# Designing a minibinder against NlpE-like protein

The target was NlpE-like protein.

Target sequence: MSKLKIGSLLLFLFLGLNHGFSQTYKFKTTGLSVSVKEGKGKFGDWSELKPVSILVNLDTNKNRIVIYSEVIQLFEIIESLPVEESTTDLVYPFVCKDNNGEDCTLSFITRKKQDNRKQLYVKYEDRVFAYNIVNFE

Starting binder sequence: DEIEALLKAGKKYLSAKQWKKIQKLLKELKKGGASSKKIYRALLFAILGALFNDDDDAPPAKKKKKQ

In silico complex, binder last:
């Protein structure tokens, strides 16, 4: 019994060493604003920025993004689109399917003209969630 | 090559210290025999981790912007 448990521990440590390259990356939200599509397909005004402190996790091994809101939002990454760079923005877009099976695009944005502040957009066909992001620490 | 494009786009926004970590990760993944797809994913997430989670000289600032 103890020999088998020791062998299992060593195997687990070996697997952990092979996972030693960073597997997850964590961020924290500070605010949320929402825009919803109005009747004829135009997105309306942004809602008032609401302070929120939510963990966001990028999971390399599972190829997913998780927003640990009260109702957990899990996004399976279908495709990582090419980085988009302009004079104002640096954008890393991801084509995703959420945990309800709905298609969306998640975009990690650096606002170059706004002191390089960071945002995460979660864009659905009929609504967009804009999170302000800071270091997790 | 997708990996080269990813690295080129990220390099100009990373500190030298962050870039060294990314280059070390690439070397280790190649040494470990990881596929190009696995390498791309690991580098992409590591670059995002560096861009969004490591700014030790940023002043404490009120975040007033939205959208």
């Amino acid at each position: 019994m103890s020999k088998l448990k020791i062998g299992s521990l060593l195997l687990f440590l070996f697997l952990g060493l092979n996972h030693g390259f960073s597997q997850t990356y964590k961020f924290k939200t500070t605010g949320l604003s929402v825009s919803v599509k109005e009747g004829k397909g135009k997105f309306g005004d942004w809602s008032e920025l609401k302070p929120v402190s939510i963990l966001v996790n990028l999971d390399t091994n599972k190829n997913r993004i998780v927003i640990y809101s009260e109702v957990i939002q899990l996004f399976e990454i279908i495709e990582s689109l090419p980085v988009e760079e302009s004079t104002t923005d640096l954008v890393y877009p991801f084509v995703c399917k959420d945990n309800n099976g709905e298609d969306c695009t998640l975009s990690f944005i650096t606002r170059k003209k706004q002191d390089n502040r960071k945002q995460l957009y979660v864009k659905y066909e009929d609504r967009v969630f804009a999170y302000n992001i800071v270091n997790f620490e | 090559d997708e990996i080269e494009a990813l690295l080129k786009a990220g390099k100009k926004y990373l500190s030298a210290k962050q870039w060294k970590k990314i280059q070390k990760l690439l070397k280790e993944l190649k040494k470990g025999g990881a596929s190009s797809k696995k390498i791309y994913r690991a580098l992409l997430f590591a670059i995002l981790g560096a861009l969004f989670n490591d700014d030790d000289d940023a002043p404490p600032a009120k975040k007033k912007k939205k959208q």

All structures and outcomes described here were predicted by computation, and none was measured in an experiment.

## 1. Ala34 and Gly49

The first candidate changed the binder's alanine 34 to lysine and glycine 49 to glutamine. Ala34, in a loop, had no lasting target contact, while Gly49, in helix 3, grazed the target's Tyr25 and Phe27.

When these substitutions were applied, binding was predicted to weaken greatly, and the starting design remained the parent sequence. No reliable bound structure emerged to show which change was responsible.

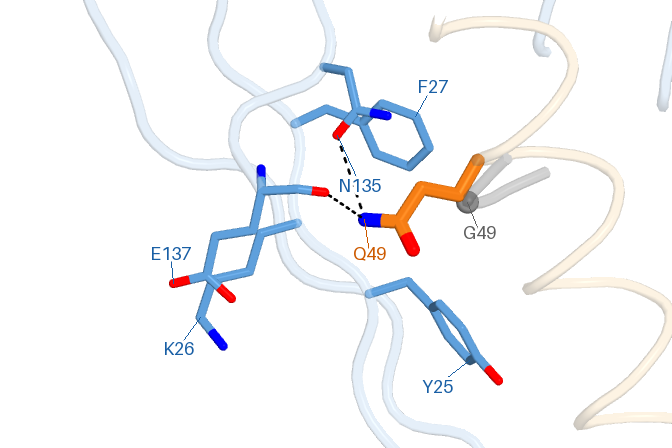
Glycine 49 to glutamine, with the old residue gray, the new one orange, and target residues, including Tyr25 and Phe27, blue. The close-ups each come from a single predicted structure, whose polar contacts are dashed; the description keeps to bonds found in a majority of the models.

## 2. Gly10 and Leu51

This candidate combined glycine 10 to phenylalanine, in helix 1, with leucine 51 to glutamate, in helix 3. Gly10 brushed the target's Tyr92; Leu51 rested against that ring and made a backbone hydrogen bond to target Lys118.

The computed verdict was severe impairment of binding, and the pair was dropped. The complex could not be modelled reliably, but a charge replacing a nonpolar contact, or added bulk near Tyr92, might have been costly.

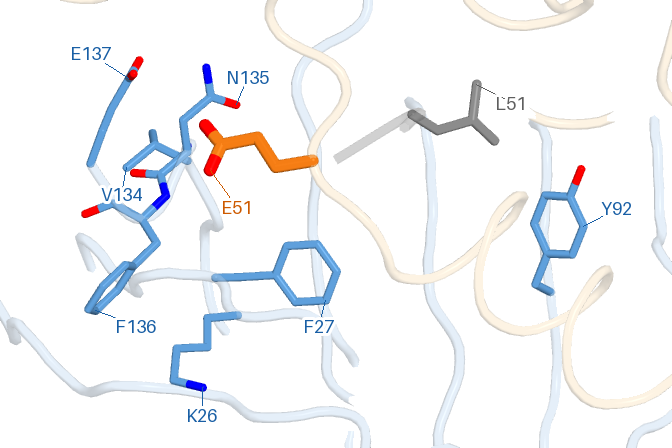
Leucine 51 to glutamate, overlaid on the parent's pose, with target residues including Phe27, Tyr92 and Asn135.

## 3. Glu28 and Asn53

Next came glutamate 28 to glutamine and asparagine 53 to arginine. Glu28, in helix 2, skimmed target Phe21. Asn53, in helix 3, hydrogen-bonded to the target backbone at Lys26 and Phe136 and lay against Phe27 and Asn135.

The pair was predicted to leave the binder holding less tightly, so the parent sequence stayed. The new contacts were uncertain, though arginine may have been too long to reproduce asparagine's hydrogen bonds.

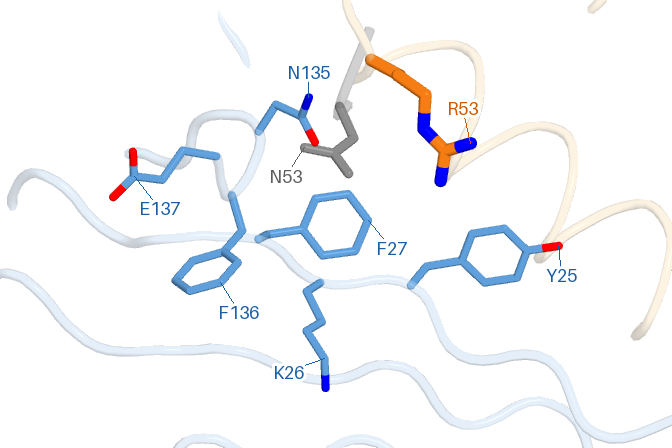
Asparagine 53 to arginine, with target Lys26, Phe27, Asn135 and Phe136.

## 4. Phe45, Leu51 and Lys65

The substitutions were phenylalanine 45 to leucine, leucine 51 to lysine and lysine 65 to tyrosine. Phe45, in helix 3, nestled among target Tyr25, Leu58, Asp59, Thr60, Ile77 and Phe94. Leu51 met target Tyr92 and Lys118, and Lys65, in the binder's tail, touched target Gln114.

With these applied, modelled binding weakened sharply, and none was kept. No dependable structure resulted. A smaller residue at 45 or a charge at 51 could each have spoiled nonpolar packing.

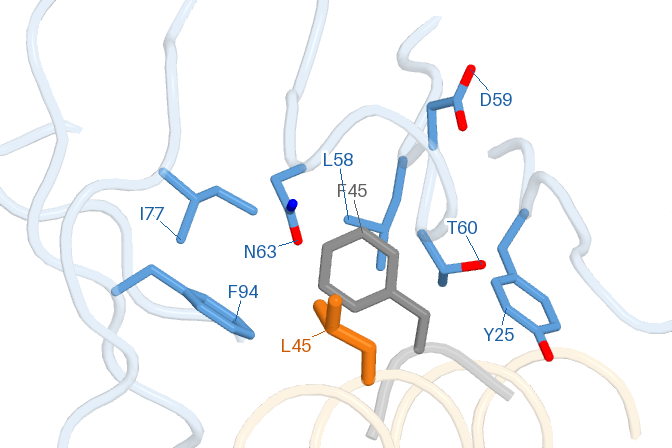
Phenylalanine 45 to leucine, with target Tyr25, Leu58, Ile77 and Phe94.

## 5. Tyr13, Leu25 and Leu51

This candidate changed tyrosine 13 to arginine, leucine 25 to serine and leucine 51 to glutamate. Tyr13, in helix 1, lay against target Glu85, Leu90 and Lys112, hydrogen-bonding to both charged residues. Leu25, in helix 2, had no consistent partner, and Leu51 sat on target Tyr92.

The predicted verdict was a large impairment, leaving the parent sequence unchanged. Although the binder could not be placed with confidence, a charge at 51 had again accompanied a heavy loss, suggesting a preference for a nonpolar side chain.

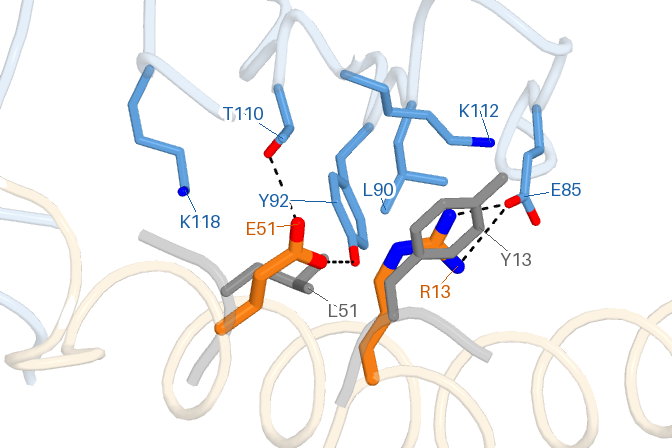
Tyrosine 13 to arginine and leucine 51 to glutamate, with target Glu85, Tyr92, Lys112 and Lys118.

## 6. Leu25 and Phe45

Here leucine 25 to tyrosine accompanied phenylalanine 45 to asparagine. The binder's Leu25 lacked a regular contact, whereas Phe45 occupied the patch around target Leu58, Ile77 and Phe94.

The candidate was expected to bind far less tightly and was set aside. Its contacts were unresolved, but a small polar amide would plausibly replace an aromatic ring poorly on so greasy a surface.

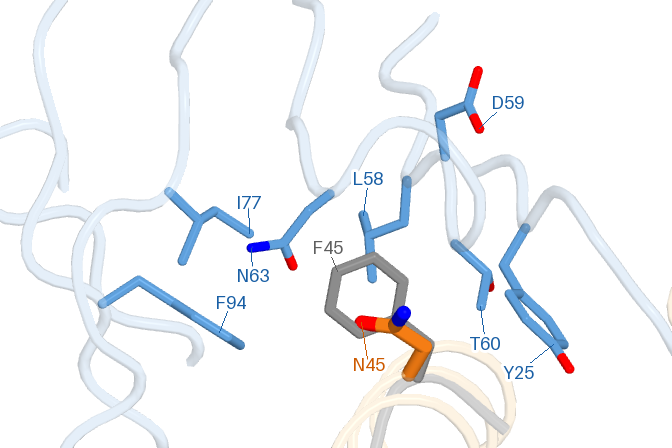
Phenylalanine 45 to asparagine, overlaid on the parent's pose, with target Tyr25, Leu58, Ile77 and Phe94.

## 7. Ala46 and Lys63

Alanine 46 to methionine was paired with lysine 63 to arginine. Ala46, in helix 3, sat against target Tyr25, and Lys63, in the tail, made no sustained contact.

When both were applied, predicted binding weakened, so neither was retained. No trustworthy arrangement was found. Methionine may have crowded a spot where the helix ran close to the target.

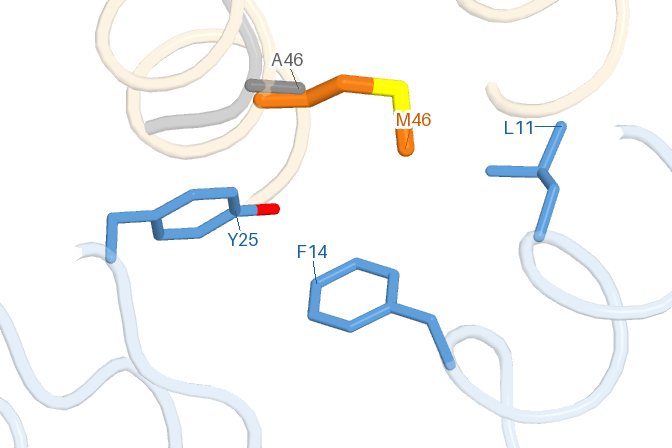
Alanine 46 to methionine, with target Leu11, Phe14 and Tyr25.

## 8. Lys12, Glu28 and Asn53

This candidate introduced lysine 12 to valine, glutamate 28 to isoleucine and asparagine 53 to aspartate. Lys12, in helix 1, formed a salt bridge with target Glu85. Glu28 grazed target Phe21, and Asn53 bonded to the target backbone at Lys26 and Phe136.

The modelled verdict was severe impairment, and the parent sequence stood. With no reliable complex, the reasons were conjectural: valine could not form the salt bridge, and aspartate could not donate hydrogen bonds as asparagine did.

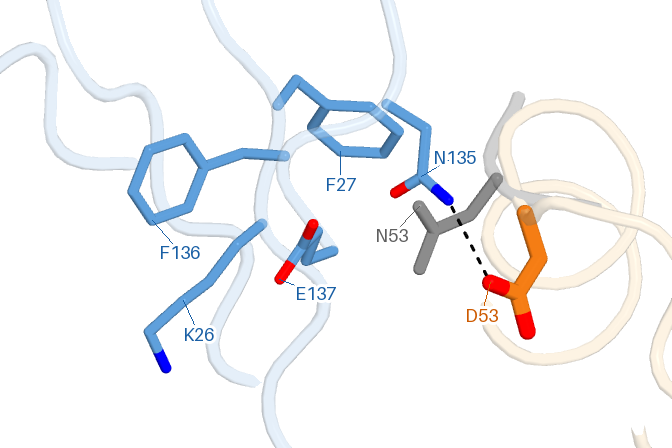
Asparagine 53 to aspartate, with target Lys26, Phe27, Asn135 and Phe136.

## 9. Ala42 and Phe52

Both substitutions lay in helix 3: alanine 42 to serine and phenylalanine 52 to methionine. Ala42 lightly touched target Tyr25 and Thr60, while Phe52 pressed against target Phe27, Phe108, Ile109, Lys118 and Ile133.

The pair was predicted to leave binding about as tight as before, and the parent sequence was kept. The binder shifted, with Ser42 making the same faint contacts as alanine. Met52 retained target Phe27, Lys118 and Ile133 but lost Phe108 and Ile109. A flexible hydrophobic chain apparently did much of the ring's work.

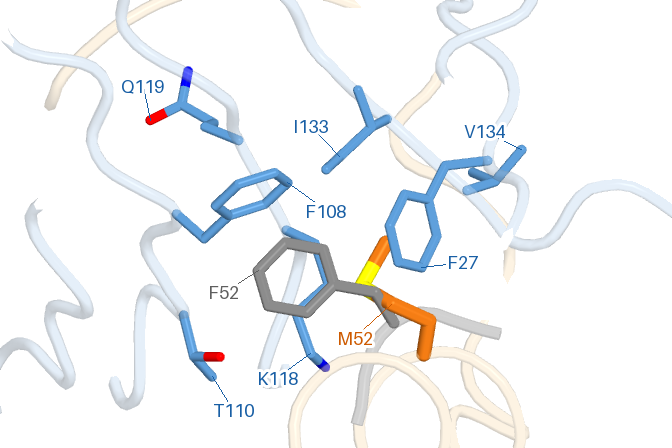
Phenylalanine 52 to methionine, with target Phe27, Phe108, Lys118 and Ile133.

## 10. Phe52 and Lys66

Phenylalanine 52 to histidine came with lysine 66 to glutamine. Phe52 covered the patch around target Phe27, Phe108 and Ile133, while Lys66, in the tail, had no stable partner.

With these applied, computed binding weakened greatly, and both were discarded. The bound geometry was uncertain. Histidine, though aromatic, was perhaps too polar for a site that had accepted methionine.

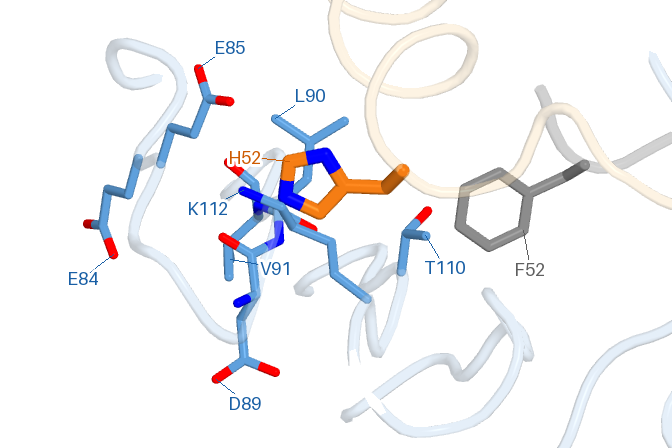
Phenylalanine 52 to histidine, overlaid on the parent's pose, with target Glu85, Leu90, Thr110 and Lys112.

## 11. Arg41, Phe52 and Lys63

The changes were arginine 41 to aspartate, phenylalanine 52 to glutamate and lysine 63 to isoleucine. Arg41, in helix 3, hydrogen-bonded to the backbone of target Thr60 and leaned on target Asn63. Phe52 filled its hydrophobic patch, and Lys63 had no settled contact.

The predicted verdict was major impairment, so nothing was carried forward. No credible complex was obtained. Burying a carboxylate at 52 was a likely penalty, as was losing arginine's reach and hydrogen bond.

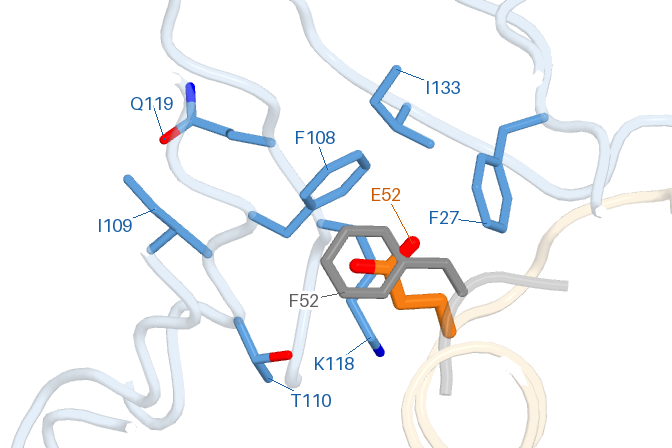
Phenylalanine 52 to glutamate, overlaid on the parent's pose, with target Phe27, Phe108, Lys118 and Ile133.

## 12. Tyr13 and Phe52

This candidate changed tyrosine 13 to leucine and phenylalanine 52 to threonine. Tyr13 had engaged target Glu85, Leu90 and Lys112, and Phe52 the cluster around target Phe27 and Phe108.

The binder was expected to hold much less tightly, and the parent sequence remained. New contacts could not be assigned. Threonine was probably too short and polar for position 52, although leucine also gave up Tyr13's hydrogen bonds.

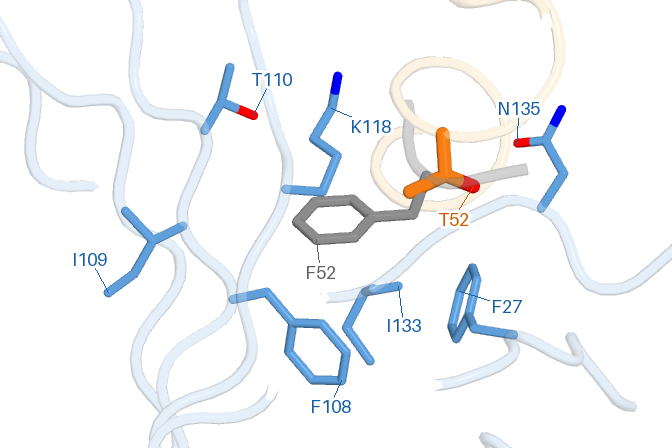
Phenylalanine 52 to threonine, overlaid on the parent's pose, with target Phe27, Phe108, Ile109 and Ile133.

## 13. Ala9 and Leu48

Alanine 9 to isoleucine was combined with leucine 48 to phenylalanine. Ala9, in helix 1, just reached target Val83 and Tyr92. Leu48, in helix 3, lay among target Leu58, Tyr92, Phe94 and Phe108.

When these were applied, binding was predicted to strengthen, and this candidate became the parent sequence. Ile9 settled against target Val83, while Phe48 kept target Leu58, Tyr92 and Phe108, lost Phe94, and gained Tyr25 and Phe27. The binder shifted: Arg41 traded packing for a hydrogen bond with target Asn63, the Phe45 backbone bonded to target Tyr25, and Leu44 left target Tyr92 and Phe94. Larger hydrophobic residues seemed to fill the surface better, though neither could be credited alone.

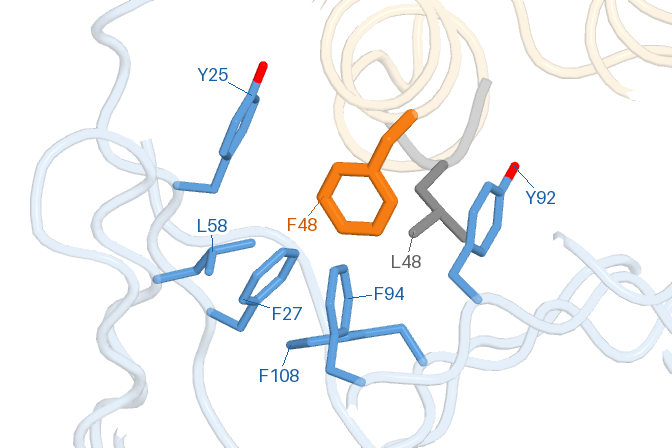
Leucine 48 to phenylalanine, with target Tyr25, Phe27, Leu58, Tyr92, Phe94 and Phe108.

## 14. Arg41 and Ala46

The substitutions were arginine 41 to tyrosine and alanine 46 to serine. Arg41 now hydrogen-bonded to the target's Asn63 and Thr60 backbone, and Ala46 no longer had a persistent contact.

The computed verdict was severe impairment, and the pair was rejected. No firm placement emerged, but a rigid phenol probably could not reproduce arginine's hydrogen bonds.

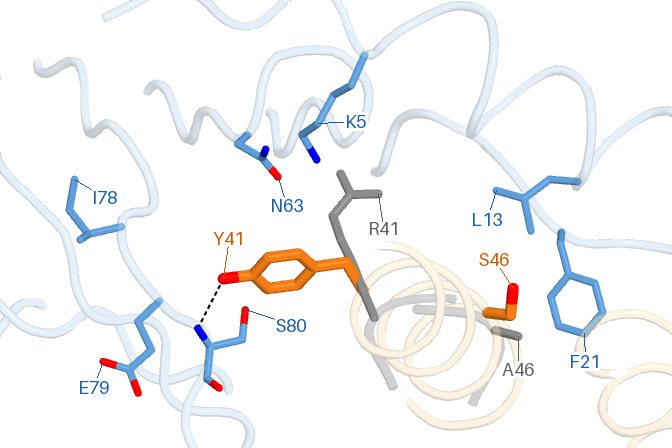
Arginine 41 to tyrosine and alanine 46 to serine, with target residues including Phe21, Asn63 and Ser80.

## 15. Lys12 and Asp54

Lysine 12 to methionine came with aspartate 54 to phenylalanine. Lys12 lay along target Glu85 in a salt bridge, and Asp54, ending helix 3, brushed target Asn135.

These were predicted to leave binding far looser, and the parent sequence stayed. The structure was too uncertain to explain why. Losing the charge pair or exposing a hydrophobic ring might have contributed.

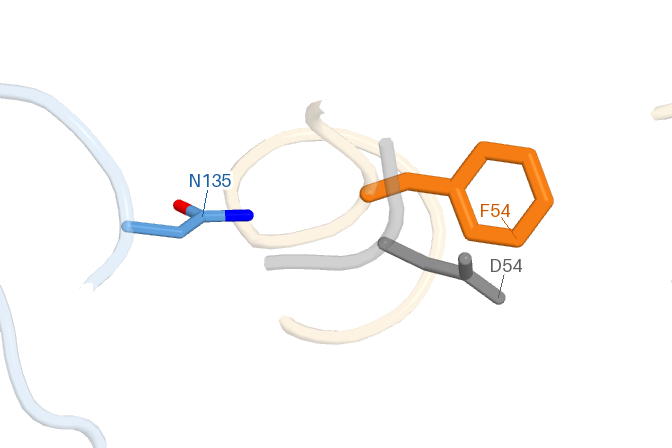
Aspartate 54 to phenylalanine, with target Asn135.

## 16. Tyr13 and Gly49

This candidate changed tyrosine 13 to asparagine and glycine 49 to glutamine. Tyr13 still engaged target Glu85, Leu90 and Lys112, while Gly49 scarcely reached target Tyr25.

With both applied, modelled binding strengthened, giving a new parent sequence. Asn13 kept only the hydrogen bond to target Glu85. Gln49 lay against target Phe21 and Tyr25 and hydrogen-bonded to Tyr25 and the Ser22 backbone. The binder's Leu6 also gained contact with target Val83.

Glutamine may have filled a gap left by glycine. The same substitution had appeared in candidate 1, so its fate apparently depended on the accompanying change or the altered parent.

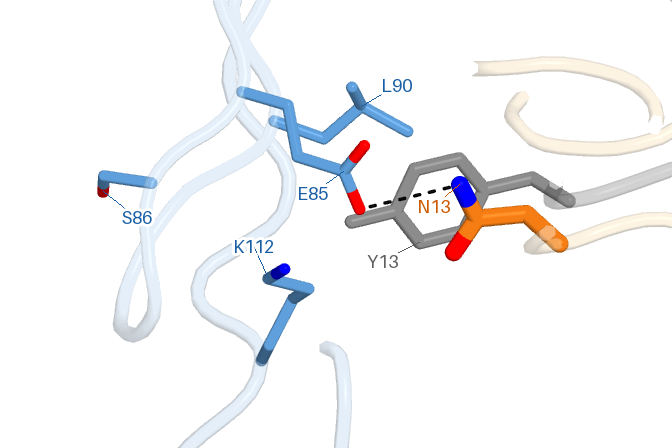
Tyrosine 13 to asparagine, with target Glu85, Ser86, Leu90 and Lys112.

## 17. Glu28 and Arg41

Glutamate 28 to glutamine was paired with arginine 41 to methionine. In this parent, Glu28 rested on target Leu15 and hydrogen-bonded to target His19, while Arg41 bonded to target Thr60 and Asn63.

The predicted verdict was impairment, and neither was adopted. Gln28 had no lasting contact, and Met41 merely rested on target Ser80. The binder's Leu25 lost target His19, and Gln49 lost its hydrogen bond to target Tyr25. The missing polar links probably explained the decline.

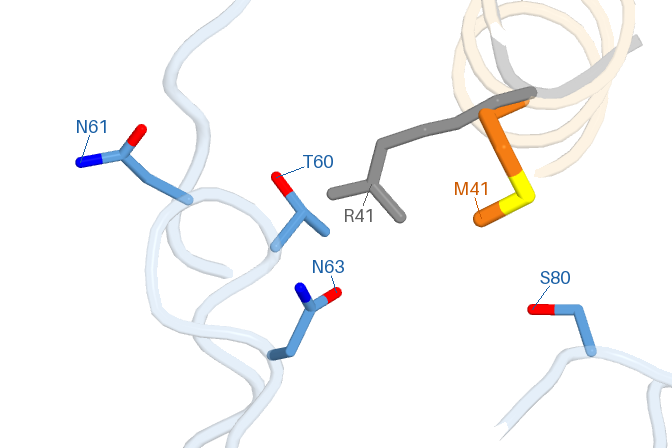
Arginine 41 to methionine, with target Thr60, Asn61, Asn63 and Ser80.

## 18. Tyr40 and Asp57

The changes were tyrosine 40 to isoleucine and aspartate 57 to glutamine. Tyr40, in helix 3, hydrogen-bonded to the backbone of target Val83. Asp57, in the tail, skimmed target Asp115, Asn116 and Lys118.

The candidate was expected to bind far less tightly and was dropped. It gave no dependable complex, but losing tyrosine's hydroxyl, or a negative charge near target Lys118, could have mattered.

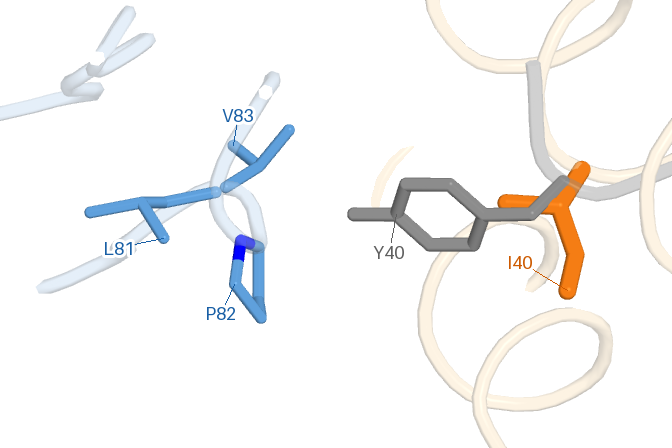
Tyrosine 40 to isoleucine, with target Leu81, Pro82 and Val83.

## 19. Lys12, Lys21 and Asp55

This candidate introduced lysine 12 to arginine, lysine 21 to leucine and aspartate 55 to asparagine. Lys12 paired with target Glu85. Lys21, in helix 2, grazed target His19, and Asp55, just beyond helix 3, grazed target Asn135.

When these were applied, predicted binding strengthened, and all three were kept. Arg12 preserved the salt bridge, Leu21 had no regular contact, and the Asn55 backbone hydrogen-bonded to target Lys118. Gln49 lost target Phe21 and Ser22. Keeping the charge pair while adding a hydrogen bond may have helped, but the contacts did not clearly explain the gain.

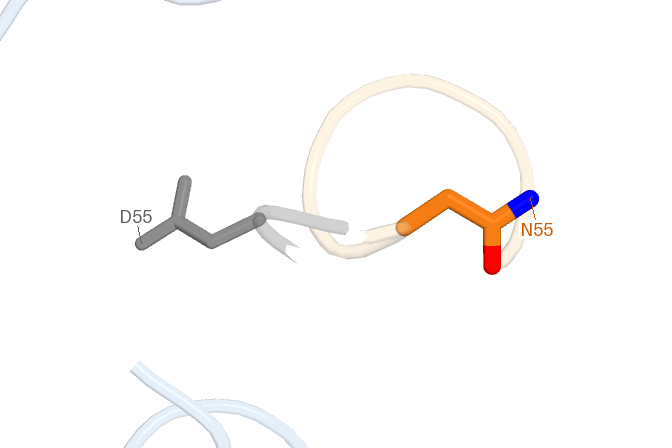
Aspartate 55 to asparagine, with the earlier binder overlaid on the new pose and no target residue near enough to draw.

## What the target favored

Candidate 19 was the best design, predicted to bind far better than the start. It carried the substitutions of candidates 13, 16 and 19.

Final binder sequence: DEIEALLKIGKRNLSAKQWKLIQKLLKELKKGGASSKKIYRALLFAIFQALFNDNDDAPPAKKKKKQ

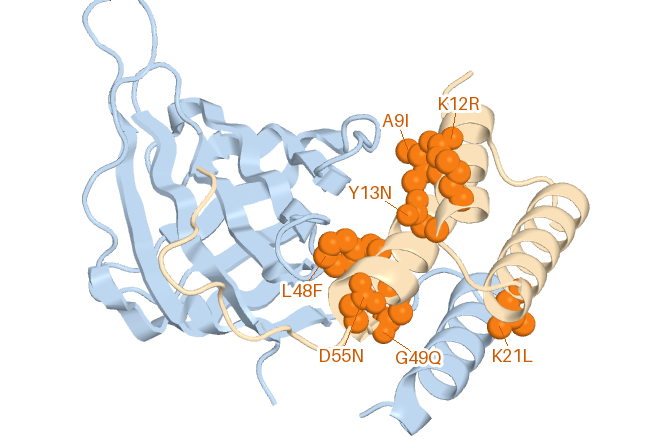
The final complex, with the target pale blue, the binder pale orange and side chains differing from the start as orange spheres.

Because substitutions always came in groups, preferences at single positions remained inferences. The predictions favored large hydrophobic side chains along helix 3. Phe45 met target Thr60 and Phe94, while Phe48 and Phe52 shared the target's aromatic cluster of Phe27, Tyr92 and Phe108. Methionine appeared tolerable at 52. On helix 1, Leu6 and Ile9 added nonpolar contact with target Val83.

Around this core, the predictions favored hydrogen-bonding side chains: Tyr40 for the target's Val83 backbone, Arg41 for its Thr60 backbone and Asn63, and, in the later parents, Gln49 for its Tyr25. Target Glu85 was matched by a positive charge at 12 and a hydrogen-bond donor at 13. In the final model, the tail's Asp57 and Lys66 formed salt bridges with target Lys118 and Asp89, respectively.

The predictions argued against a smaller residue at binder position 45, a charge at 51 or 53, a polar residue at 52, a nonpolar residue at 12, and replacing Tyr40 or Arg41. They favored a well-filled hydrophobic core with its surrounding polar anchors kept in place.